# A nanobody on the surface of a ParE-like toxin

The surface this nanobody covers combines the N-terminal strand of its target with neighbouring helices, where aromatic and aliphatic side chains lie among lysines and arginines. The target is a ParE-like toxin domain protein from a type II toxin-antitoxin system of Bacillales.

Target sequence: MLRVDYLPPAEKYFKKLKDKQLKKKYFEAIREICSDPTVGDAKTGELAGIYSYDIYHQKTNYELAYRLTENDEGEIVVVMMAGTRENFYKELKRYMK

Starting nanobody: QVQLQESGGGLVQAGGSLRLSCAASGRTDDIALMGWFRQAPGKEREFVAAVDWFSRRTYYADSVKGRFTISRDNAKNTVFLQMNSLKPEDTAVYYCAGDTVEIDVTKLPSAEYWGKGTQVTVSS

The two are predicted to dock like this:
């Protein structure tokens, strides 16, 4: 199972998230991604190299953005951002700049 | 449900070493943060060390840095605390704590699951 690095937006989101069932769904998704990082949707254009994973919870679609990188121990899943679909990709693009 | 079981406590001379284990059972694939606390007689329980299950990032109290090492078993929801260069002031009951959805180590004192503790006694 691959190791995870959390970027600040993702770390802040998970530290502040109070909905335990949504947190559980996010960590289940992260476990799945760490077992097979290709399970997400590969993005294109300005977001090339990033994957997204959709989580449906209480009639709302939540997103998880991640990419892969490598260090001395092998591949790492970099969890970049999490949240609802509204403005998610606008915020992700701003963070990457 | 998650159940935590500590082992490896005992009596050791100052300067010696012990290795504590904390095994999680039940729905063990749910653990996100695990760590160790200790409580000496007449004192408040204090943080010792923690590991984030996903990032593998480790955290240590200043009093144990360089002497204690927390590690995890890749195949199981088990953490170890290797305690080296033990001092009489390390004498305490050591408790394992775990949480299924928390990654903020400052919230680990309010963790969902706690073990019953294992006694560590360091003689001078």
């Amino acid at each position: 199972m691959l190791r995870v690095d959390y970027l600040p937006p993702a770390e802040k989101y998970f530290k502040k998230l109070k909905d335990k069932q949504l947190k559980k769904k996010y960590f289940e998704a992260i476990r799945e991604i760490c077992s097979d990082p290709t399970v997400g949707d590969a993005k294109t254009g300005e977001l090339a190299g990033i994957y997204s994973y959709d989580i449906y919870h209480q009639k709302t679609n939540y997103e998880l953005a991640y990419r892969l990188t490598e260090n001395d121990e092998g591949e790492i899943v970099v969890v970049m951002m999490a949240g609802t679909r509204e403005n998610f990709y606008k915020e992700l693009k701003r963070y990457m700049k | 449900q998650v159940q935590l079981q500590e082992s490896g406590g005992g009596l050791v001379q100052a300067g010696g070493s012990l290795r504590l284990s904390c095994a999680a059972s039940g729905r063990t694939d749910d653990i996100a943060l695990m760590g160790w606390f200790r409580q000496a007689p007449g004192k408040e329980r204090e943080f010792v060390a923690a590991v984030d299950w996903f990032s593998r990032r480790t955290y240590y109290a200043d009093s144990v840095k360089g002497r204690f090492t927390i590690s995890r078993d890749n195949a199981k929801n088990t953490v170890f605390l290797q305690m080296n260069s033990l001092k009489p002031e390390d004498t305490a009951v050591y408790y394992c704590a775990g949480d299924t959805v928390e990654i903020d180590v400052t919230k680990l004192p309010s963790a969902e699951y706690w073990g019953k503790g294992t006694q560590v006694t360091v003689s001078s």

Residues are numbered sequentially along each chain, not by an antibody scheme. Every structure and every change in binding described here comes from a computational prediction, not from observation. Each variant is built on the parent, meaning the best design so far, and compared with it.

## CDR2 at the strand, and the flanking loops

Mutating the binder's phenylalanine 54 to proline is expected to reduce affinity sharply. Phe54 forms a backbone hydrogen bond with the target's Val4 and lies against that residue, Tyr6, Phe27, Ile30 and Arg31. With proline, no reliable pose emerges. Proline lacks an amide hydrogen and restricts the backbone, so it probably disturbs the pairing while also removing hydrophobic surface.

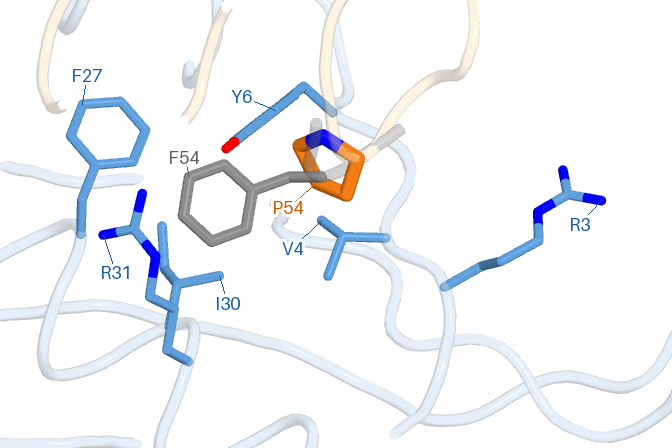
Phenylalanine 54 to proline near the target's Val4, Tyr6 and Phe27, with the old side chain gray, the new one orange and target residues blue. In every panel, a dashed line is a polar contact in that particular model; a bond that most other predictions lack is treated as absent in the text.

A variant combining alanine 32 to asparagine, threonine 100 to arginine and aspartate 104 to glutamate scores far below the parent. The binder's Ala32 and Thr100 only graze the target's Arg31 and Phe27, respectively, while Asp104 rests on its Lys15. The variant cannot be placed with confidence. An extra arginine may suit this positive surface poorly, but no mutation can be singled out.

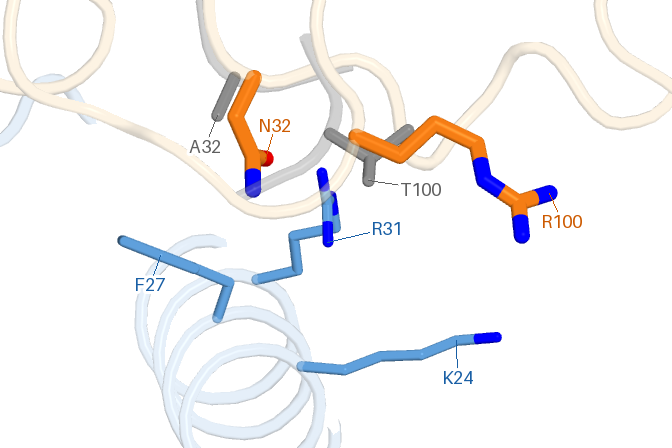
Threonine 100 to arginine and alanine 32 to asparagine, overlaid on the parent's pose near the target's Lys24, Phe27 and Arg31.

Changing aspartate 52 to leucine, arginine 56 to tryptophan and glutamate 102 to tryptophan is expected to give a much weaker binder. In the parent, Asp52 brushes the target's Tyr6, Arg56 lies along its Arg3 and hydrogen bonds to its Met1 backbone, and Glu102 forms a salt bridge with its Lys23. The hydrophobic replacements cannot reproduce that polar chemistry, and their placement is uncertain.

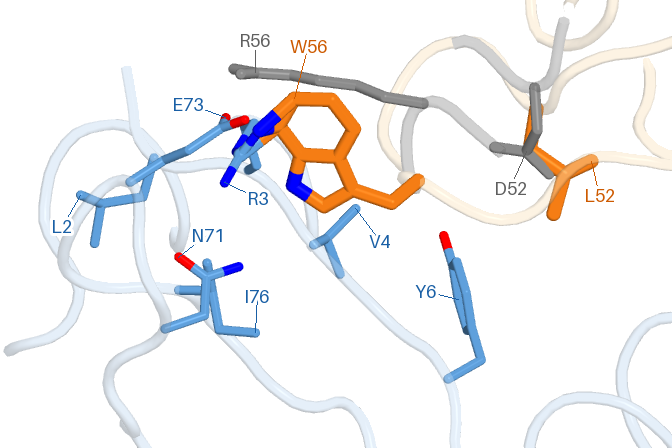
Arginine 56 to tryptophan and aspartate 52 to leucine, with target residues including Arg3, Val4 and Tyr6.

On its own, aspartate 52 to valine also scores far below the parent, and leaves no dependable pose. The faint contact with the target's Tyr6 does not explain so large an effect. Perhaps the aspartate helps shape CDR2 through polar interactions that neither valine nor leucine can make.

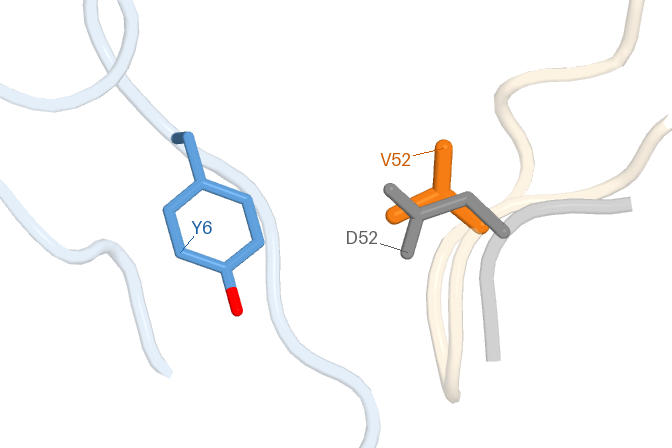
Aspartate 52 to valine beside the target's Tyr6.

Together, isoleucine 31 to leucine, phenylalanine 54 to leucine and valine 101 to threonine are expected to enhance affinity. Leu54 keeps the backbone bond to the target's Val4 and packs against Val4 and Phe27, giving up the ring's wider reach. Thr101 retains the backbone bond to the target's Lys23 and contact with Lys23 and Lys24, but leaves Lys20. Leu31 just reaches the target's Arg31, which isoleucine did not steadily do.

Elsewhere, the binder's Ile103 gains contact with the target's Glu11, and its Arg27 comes near the like-charged Lys24. A smaller residue 54 may let the loops settle better, though the credit belongs to the set. This variant becomes the parent.

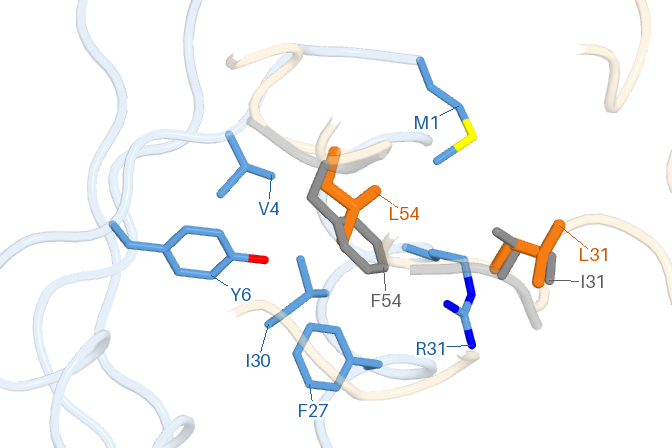
Phenylalanine 54 to leucine and isoleucine 31 to leucine near the target's Val4, Phe27 and Arg31.

## CDR2 against the target's Tyr6

Serine 55 to lysine is expected to reduce affinity greatly. Like serine, the lysine lies against the target's Tyr6, and it adds a salt bridge to Glu11. The binder's Asp30 also gains a backbone bond to the target's Arg31, and the like-charge approach to Lys24 disappears. These contacts look favorable and do not explain the result, a reminder that a new salt bridge guarantees nothing.

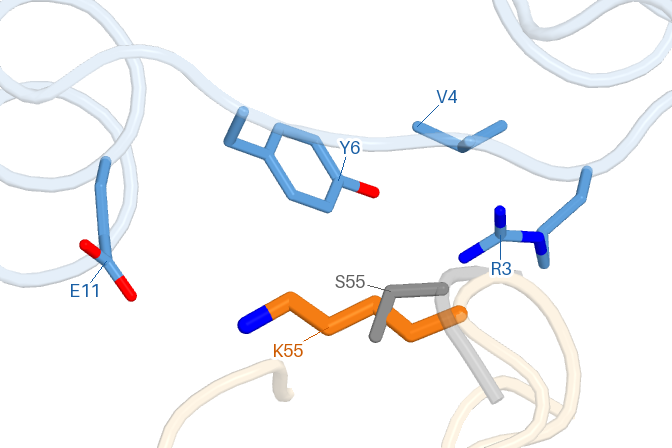
Serine 55 to lysine among the target's Arg3, Val4, Tyr6 and Glu11.

With serine 55 to valine, the design scores far below the parent. Serine's contact with the target's Tyr6 gives way to an uncertain pose. Valine is only modestly larger, but it is branched and has no hydroxyl, either of which could matter in a tight turn.

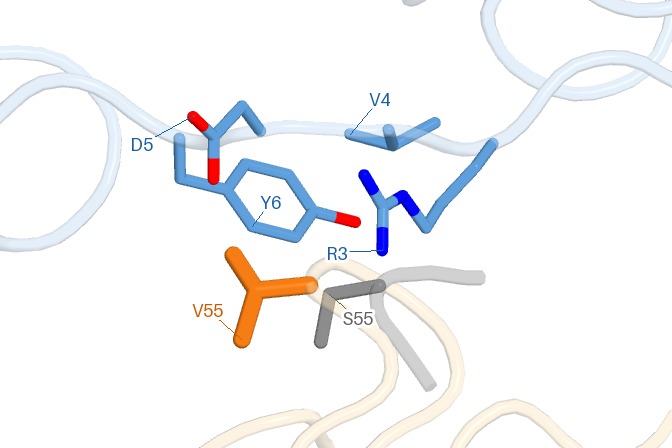
Serine 55 to valine, overlaid on the parent's pose beside the target's Val4, Asp5 and Tyr6.

Serine 55 to glycine is likewise expected to make a much weaker binder. Nothing remains of the side chain that met the target's Tyr6, and the complex is again poorly defined. Crowding therefore cannot be the whole explanation at this position, and serine's small polar side chain probably contributes something itself.

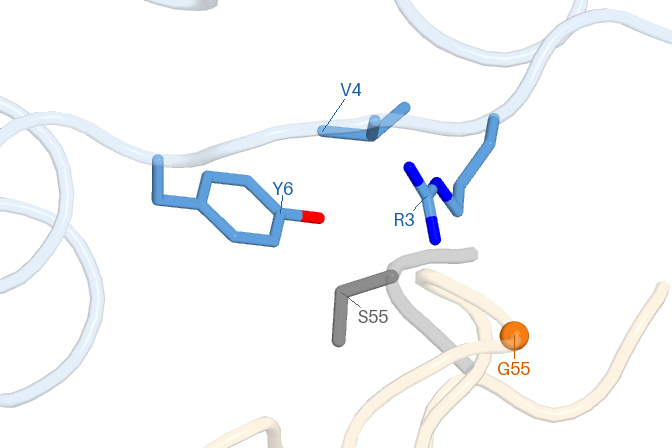
Serine 55 to glycine, overlaid on the parent's pose near the target's Arg3, Val4 and Tyr6.

## CDR1 and CDR3 around the helices

The combination of aspartate 29 to glutamate, alanine 32 to valine and proline 109 to alanine scores above the parent. Asp29 had a backbone hydrogen bond to the target's Arg31, which Glu29 merely brushes. Val32 meets the target's Phe27, as alanine did, and position 109 has no steady contact either way. The binder's Arg27 no longer sits close to the target's Lys24. Fuller packing on the aromatic ring and less repulsion are plausible reasons, although neither is isolated. All three mutations are carried forward.

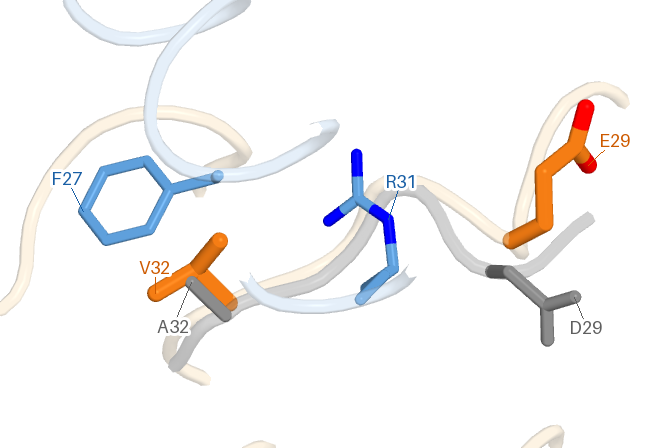
Alanine 32 to valine and aspartate 29 to glutamate by the target's Phe27 and Arg31.

Serine 110 to glutamate scores about level with the parent and is not kept. Neither side chain makes lasting contact with the target. Negative charge might seem attractive for this lysine-rich surface, but here it has no partner.

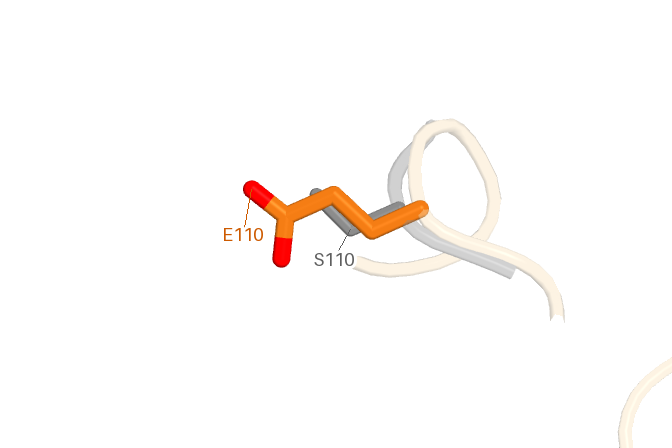
Serine 110 to glutamate, with no target residue near enough to draw.

Alanine 111 to glycine is expected to leave affinity essentially unchanged. This position also stays clear of the target before and after, so losing a methyl group apparently costs little. The parent retains alanine.

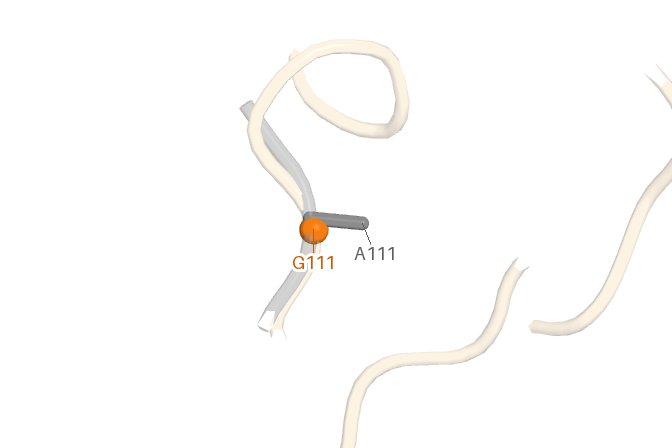
Alanine 111 to glycine, with no target residue within drawing range.

Introducing valine 32 to leucine, arginine 57 to leucine and threonine 101 to serine is expected to reduce affinity substantially. In the parent, Val32 sits on the target's Phe27, Arg57 forms a salt bridge with its Glu11, and Thr101 lies against its Lys23 and Lys24, with a backbone bond to Lys23. The variant has no trustworthy pose. It removes a charge partner and resizes two packed side chains, and any of these changes could be responsible.

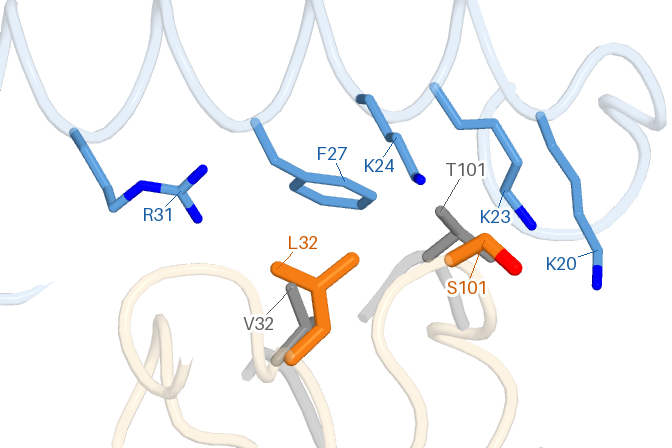
Threonine 101 to serine and valine 32 to leucine, overlaid on the parent's pose near the target's Lys23, Lys24 and Phe27.

## The strand edge and the loops around it

Serine 55 to tryptophan scores far below the parent. The indole still contacts the target's Tyr6, and the binder's Thr101 picks up the target's Lys20. However, Leu54 loses its backbone bond to the target's Val4, Glu102 its salt bridge to Lys23, and Ile103 its contact with Glu11. The bulky ring seems to shift the binder enough to disturb CDR3 as well as CDR2.

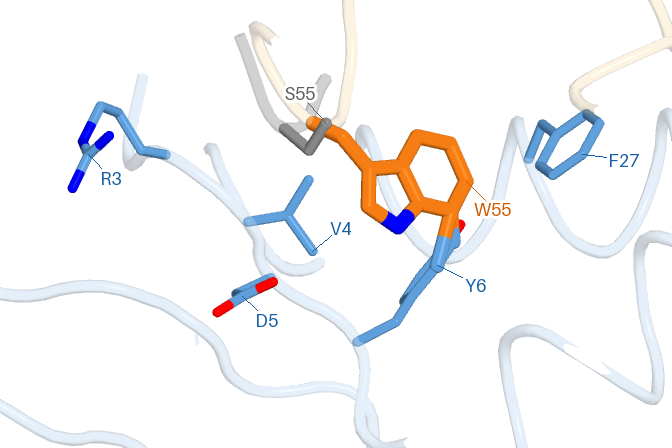
Serine 55 to tryptophan near the target's Val4, Asp5, Tyr6 and Phe27.

Methionine 34 to valine is expected to give a stronger binder. Neither residue steadily touches the target, so the contacts offer no explanation. This position usually faces the nanobody's core, where valine might support the loops differently. The mutation joins the parent.

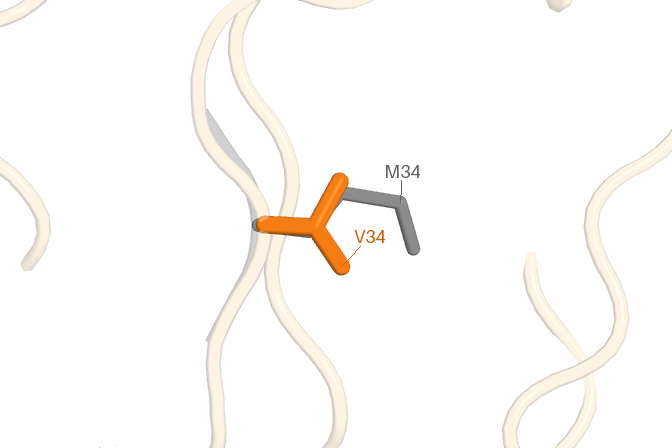
Methionine 34 to valine, with no target residue close enough to show.

A variant carrying leucine 31 to serine, arginine 56 to methionine and aspartate 104 to glutamate is expected to be a far weaker binder. Ser31 turns a glancing contact with the target's Arg31 into a backbone hydrogen bond, while Met56 and Glu104 preserve packing on its Arg3 and Lys15. The binder's Asp30 trades its salt bridge with the target's Arg31 for a backbone bond. Glu112 gains a salt bridge to the target's Lys20, but Glu102 loses its link to Lys23, and Lys107 its bond to the Lys15 backbone. These indirect losses may outweigh the gains.

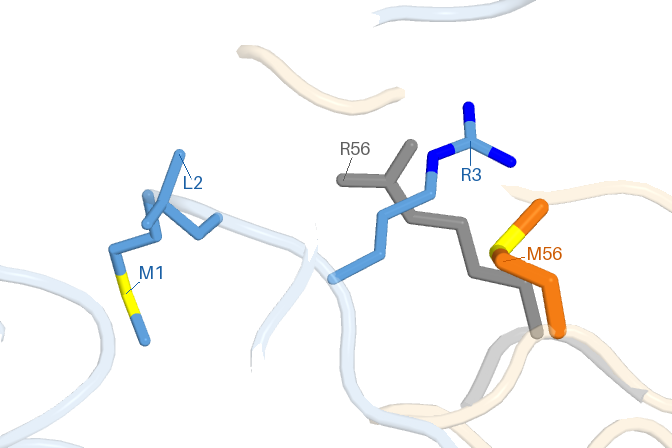
Arginine 56 to methionine beside the target's Met1, Leu2 and Arg3.

Serine 55 to tryptophan, now on the parent containing Val34, is expected to reduce affinity severely. The ring extends beyond the target's Tyr6 to Asp5 and Phe14, yet the binder again loses its backbone bond to Val4, its salt bridge to Lys23 and the Ile103 contact with Glu11. Extra local packing evidently fails to compensate.

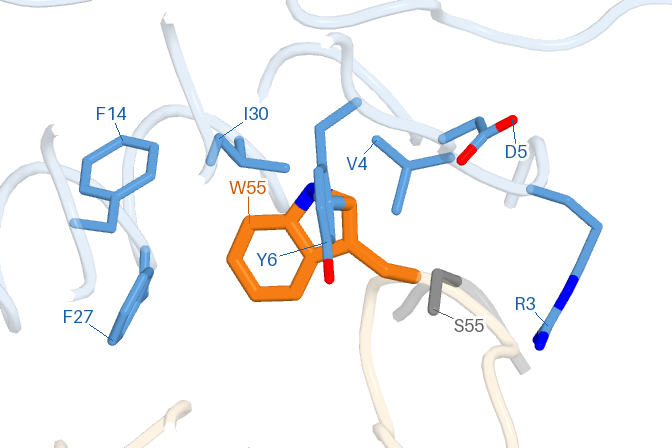
Serine 55 to tryptophan among the target's Asp5, Tyr6 and Phe14.

Aspartate 30 to glutamate, serine 55 to isoleucine and aspartate 104 to glutamine together score far below the parent. Glu30 gives up the salt bridge to the target's Arg31 and only skims it and Lys24, while Gln104 stays on Lys15. Ile55 adds the target's Val4 to its Tyr6 contact, but Leu54 loses both its packing and its backbone bond there. The binder's Glu102 also parts from the target's Lys23. The resemblance to the tryptophan variants points toward position 55, without clearing the other mutations.

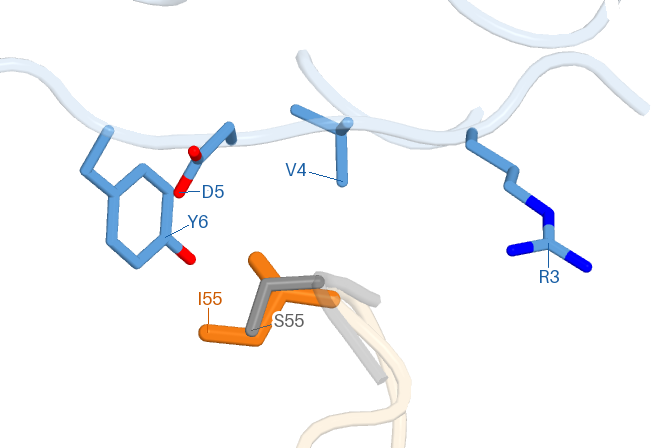
Serine 55 to isoleucine near the target's Arg3, Val4, Asp5 and Tyr6.

A large drop in affinity is expected from leucine 54 to phenylalanine, arginine 57 to lysine and isoleucine 103 to aspartate. The binder adopts a different pose, with Phe54 away from the target's Val4 and against Tyr6, Glu11, Phe14, Lys15 and Phe27. Lys57 does not maintain arginine's salt bridge to the target's Glu11. Asp103 pairs with the target's Lys15 but abandons isoleucine's packing on Glu11, Phe14 and Phe27. Since the starting design pairs with the strand through Phe54, the ring alone is unlikely to explain the move. Placing a charge at a hydrophobic patch may contribute.

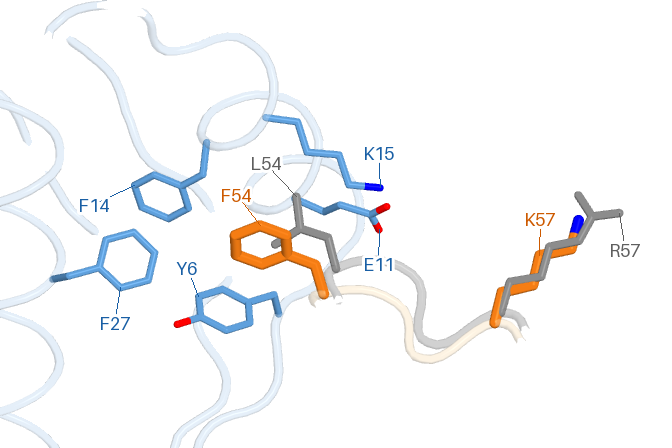
Leucine 54 to phenylalanine and arginine 57 to lysine, with the parent overlaid on the new pose near the target's Tyr6, Glu11, Phe14 and Phe27.

Combining glutamate 29 to aspartate, leucine 54 to valine and aspartate 104 to glutamate is expected to yield a much weaker binder. The parent's Glu29 hardly contacts the target's Arg31, whereas Leu54 engages Val4 and Phe27, and Asp104 lies on Lys15. No convincing pose is found. Valine may be too short to span the site, but Glu104 is also suspect: every variant containing it scores poorly, though always alongside other mutations.

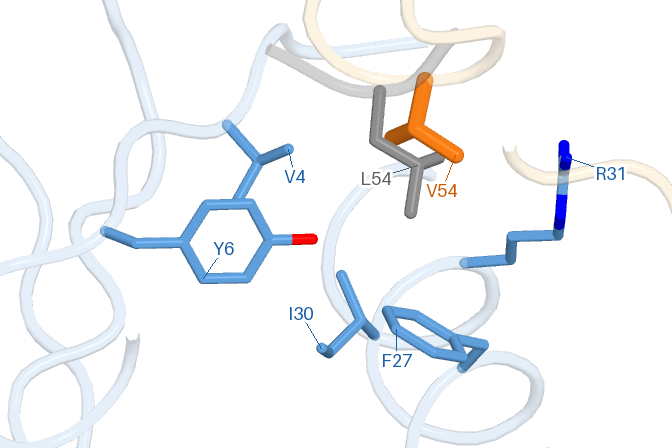
Leucine 54 to valine near the target's Val4, Tyr6 and Phe27.

## The whole interface

The best design carries Glu29, Leu31, Val32, Val34, Leu54, Thr101 and Ala109. It scores far above the starting nanobody, and its interface is predicted with confidence.

Final sequence: QVQLQESGGGLVQAGGSLRLSCAASGRTEDLVLVGWFRQAPGKEREFVAAVDWLSRRTYYADSVKGRFTISRDNAKNTVFLQMNSLKPEDTAVYYCAGDTTEIDVTKLASAEYWGKGTQVTVSS

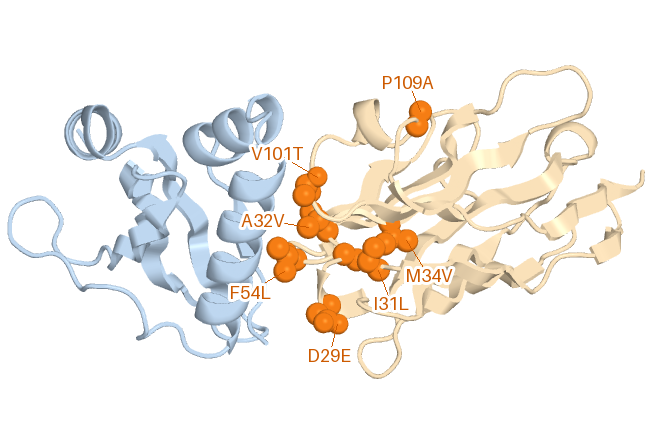
The final complex, with the target pale blue, the binder pale orange and side chains that differ from the start shown as orange spheres.

The predictions favor a binder that pairs its backbone with the target's Val4 and covers its Phe27 with medium-sized aliphatic side chains. Leu54 does both, helped at Phe27 by Val32 and by Ile103, which also reaches the target's Phe14. Against the target's Tyr6 they favor serine at binder position 55, over every smaller, larger or charged replacement tried. Aspartate is preferred to valine at position 52, and valine to methionine at position 34, for reasons the contacts leave open.

Around this center, the favored design matches charges, with Asp30 facing the target's Arg31, Arg57 its Glu11 and Glu102 its Lys23. Arg56 lies on the target's Arg3, Thr101 holds its Lys23 and Lys24, and Asp104 and Lys107 hold its Lys15. Those altered here were changed only in combination, so their individual importance is less certain.

The predictions argue against proline at position 54, replacing Ser55, and gaining local contacts at the expense of the strand pairing or the salt bridge to the target's Lys23. The changes tried at binder positions 110 and 111 make little predicted difference.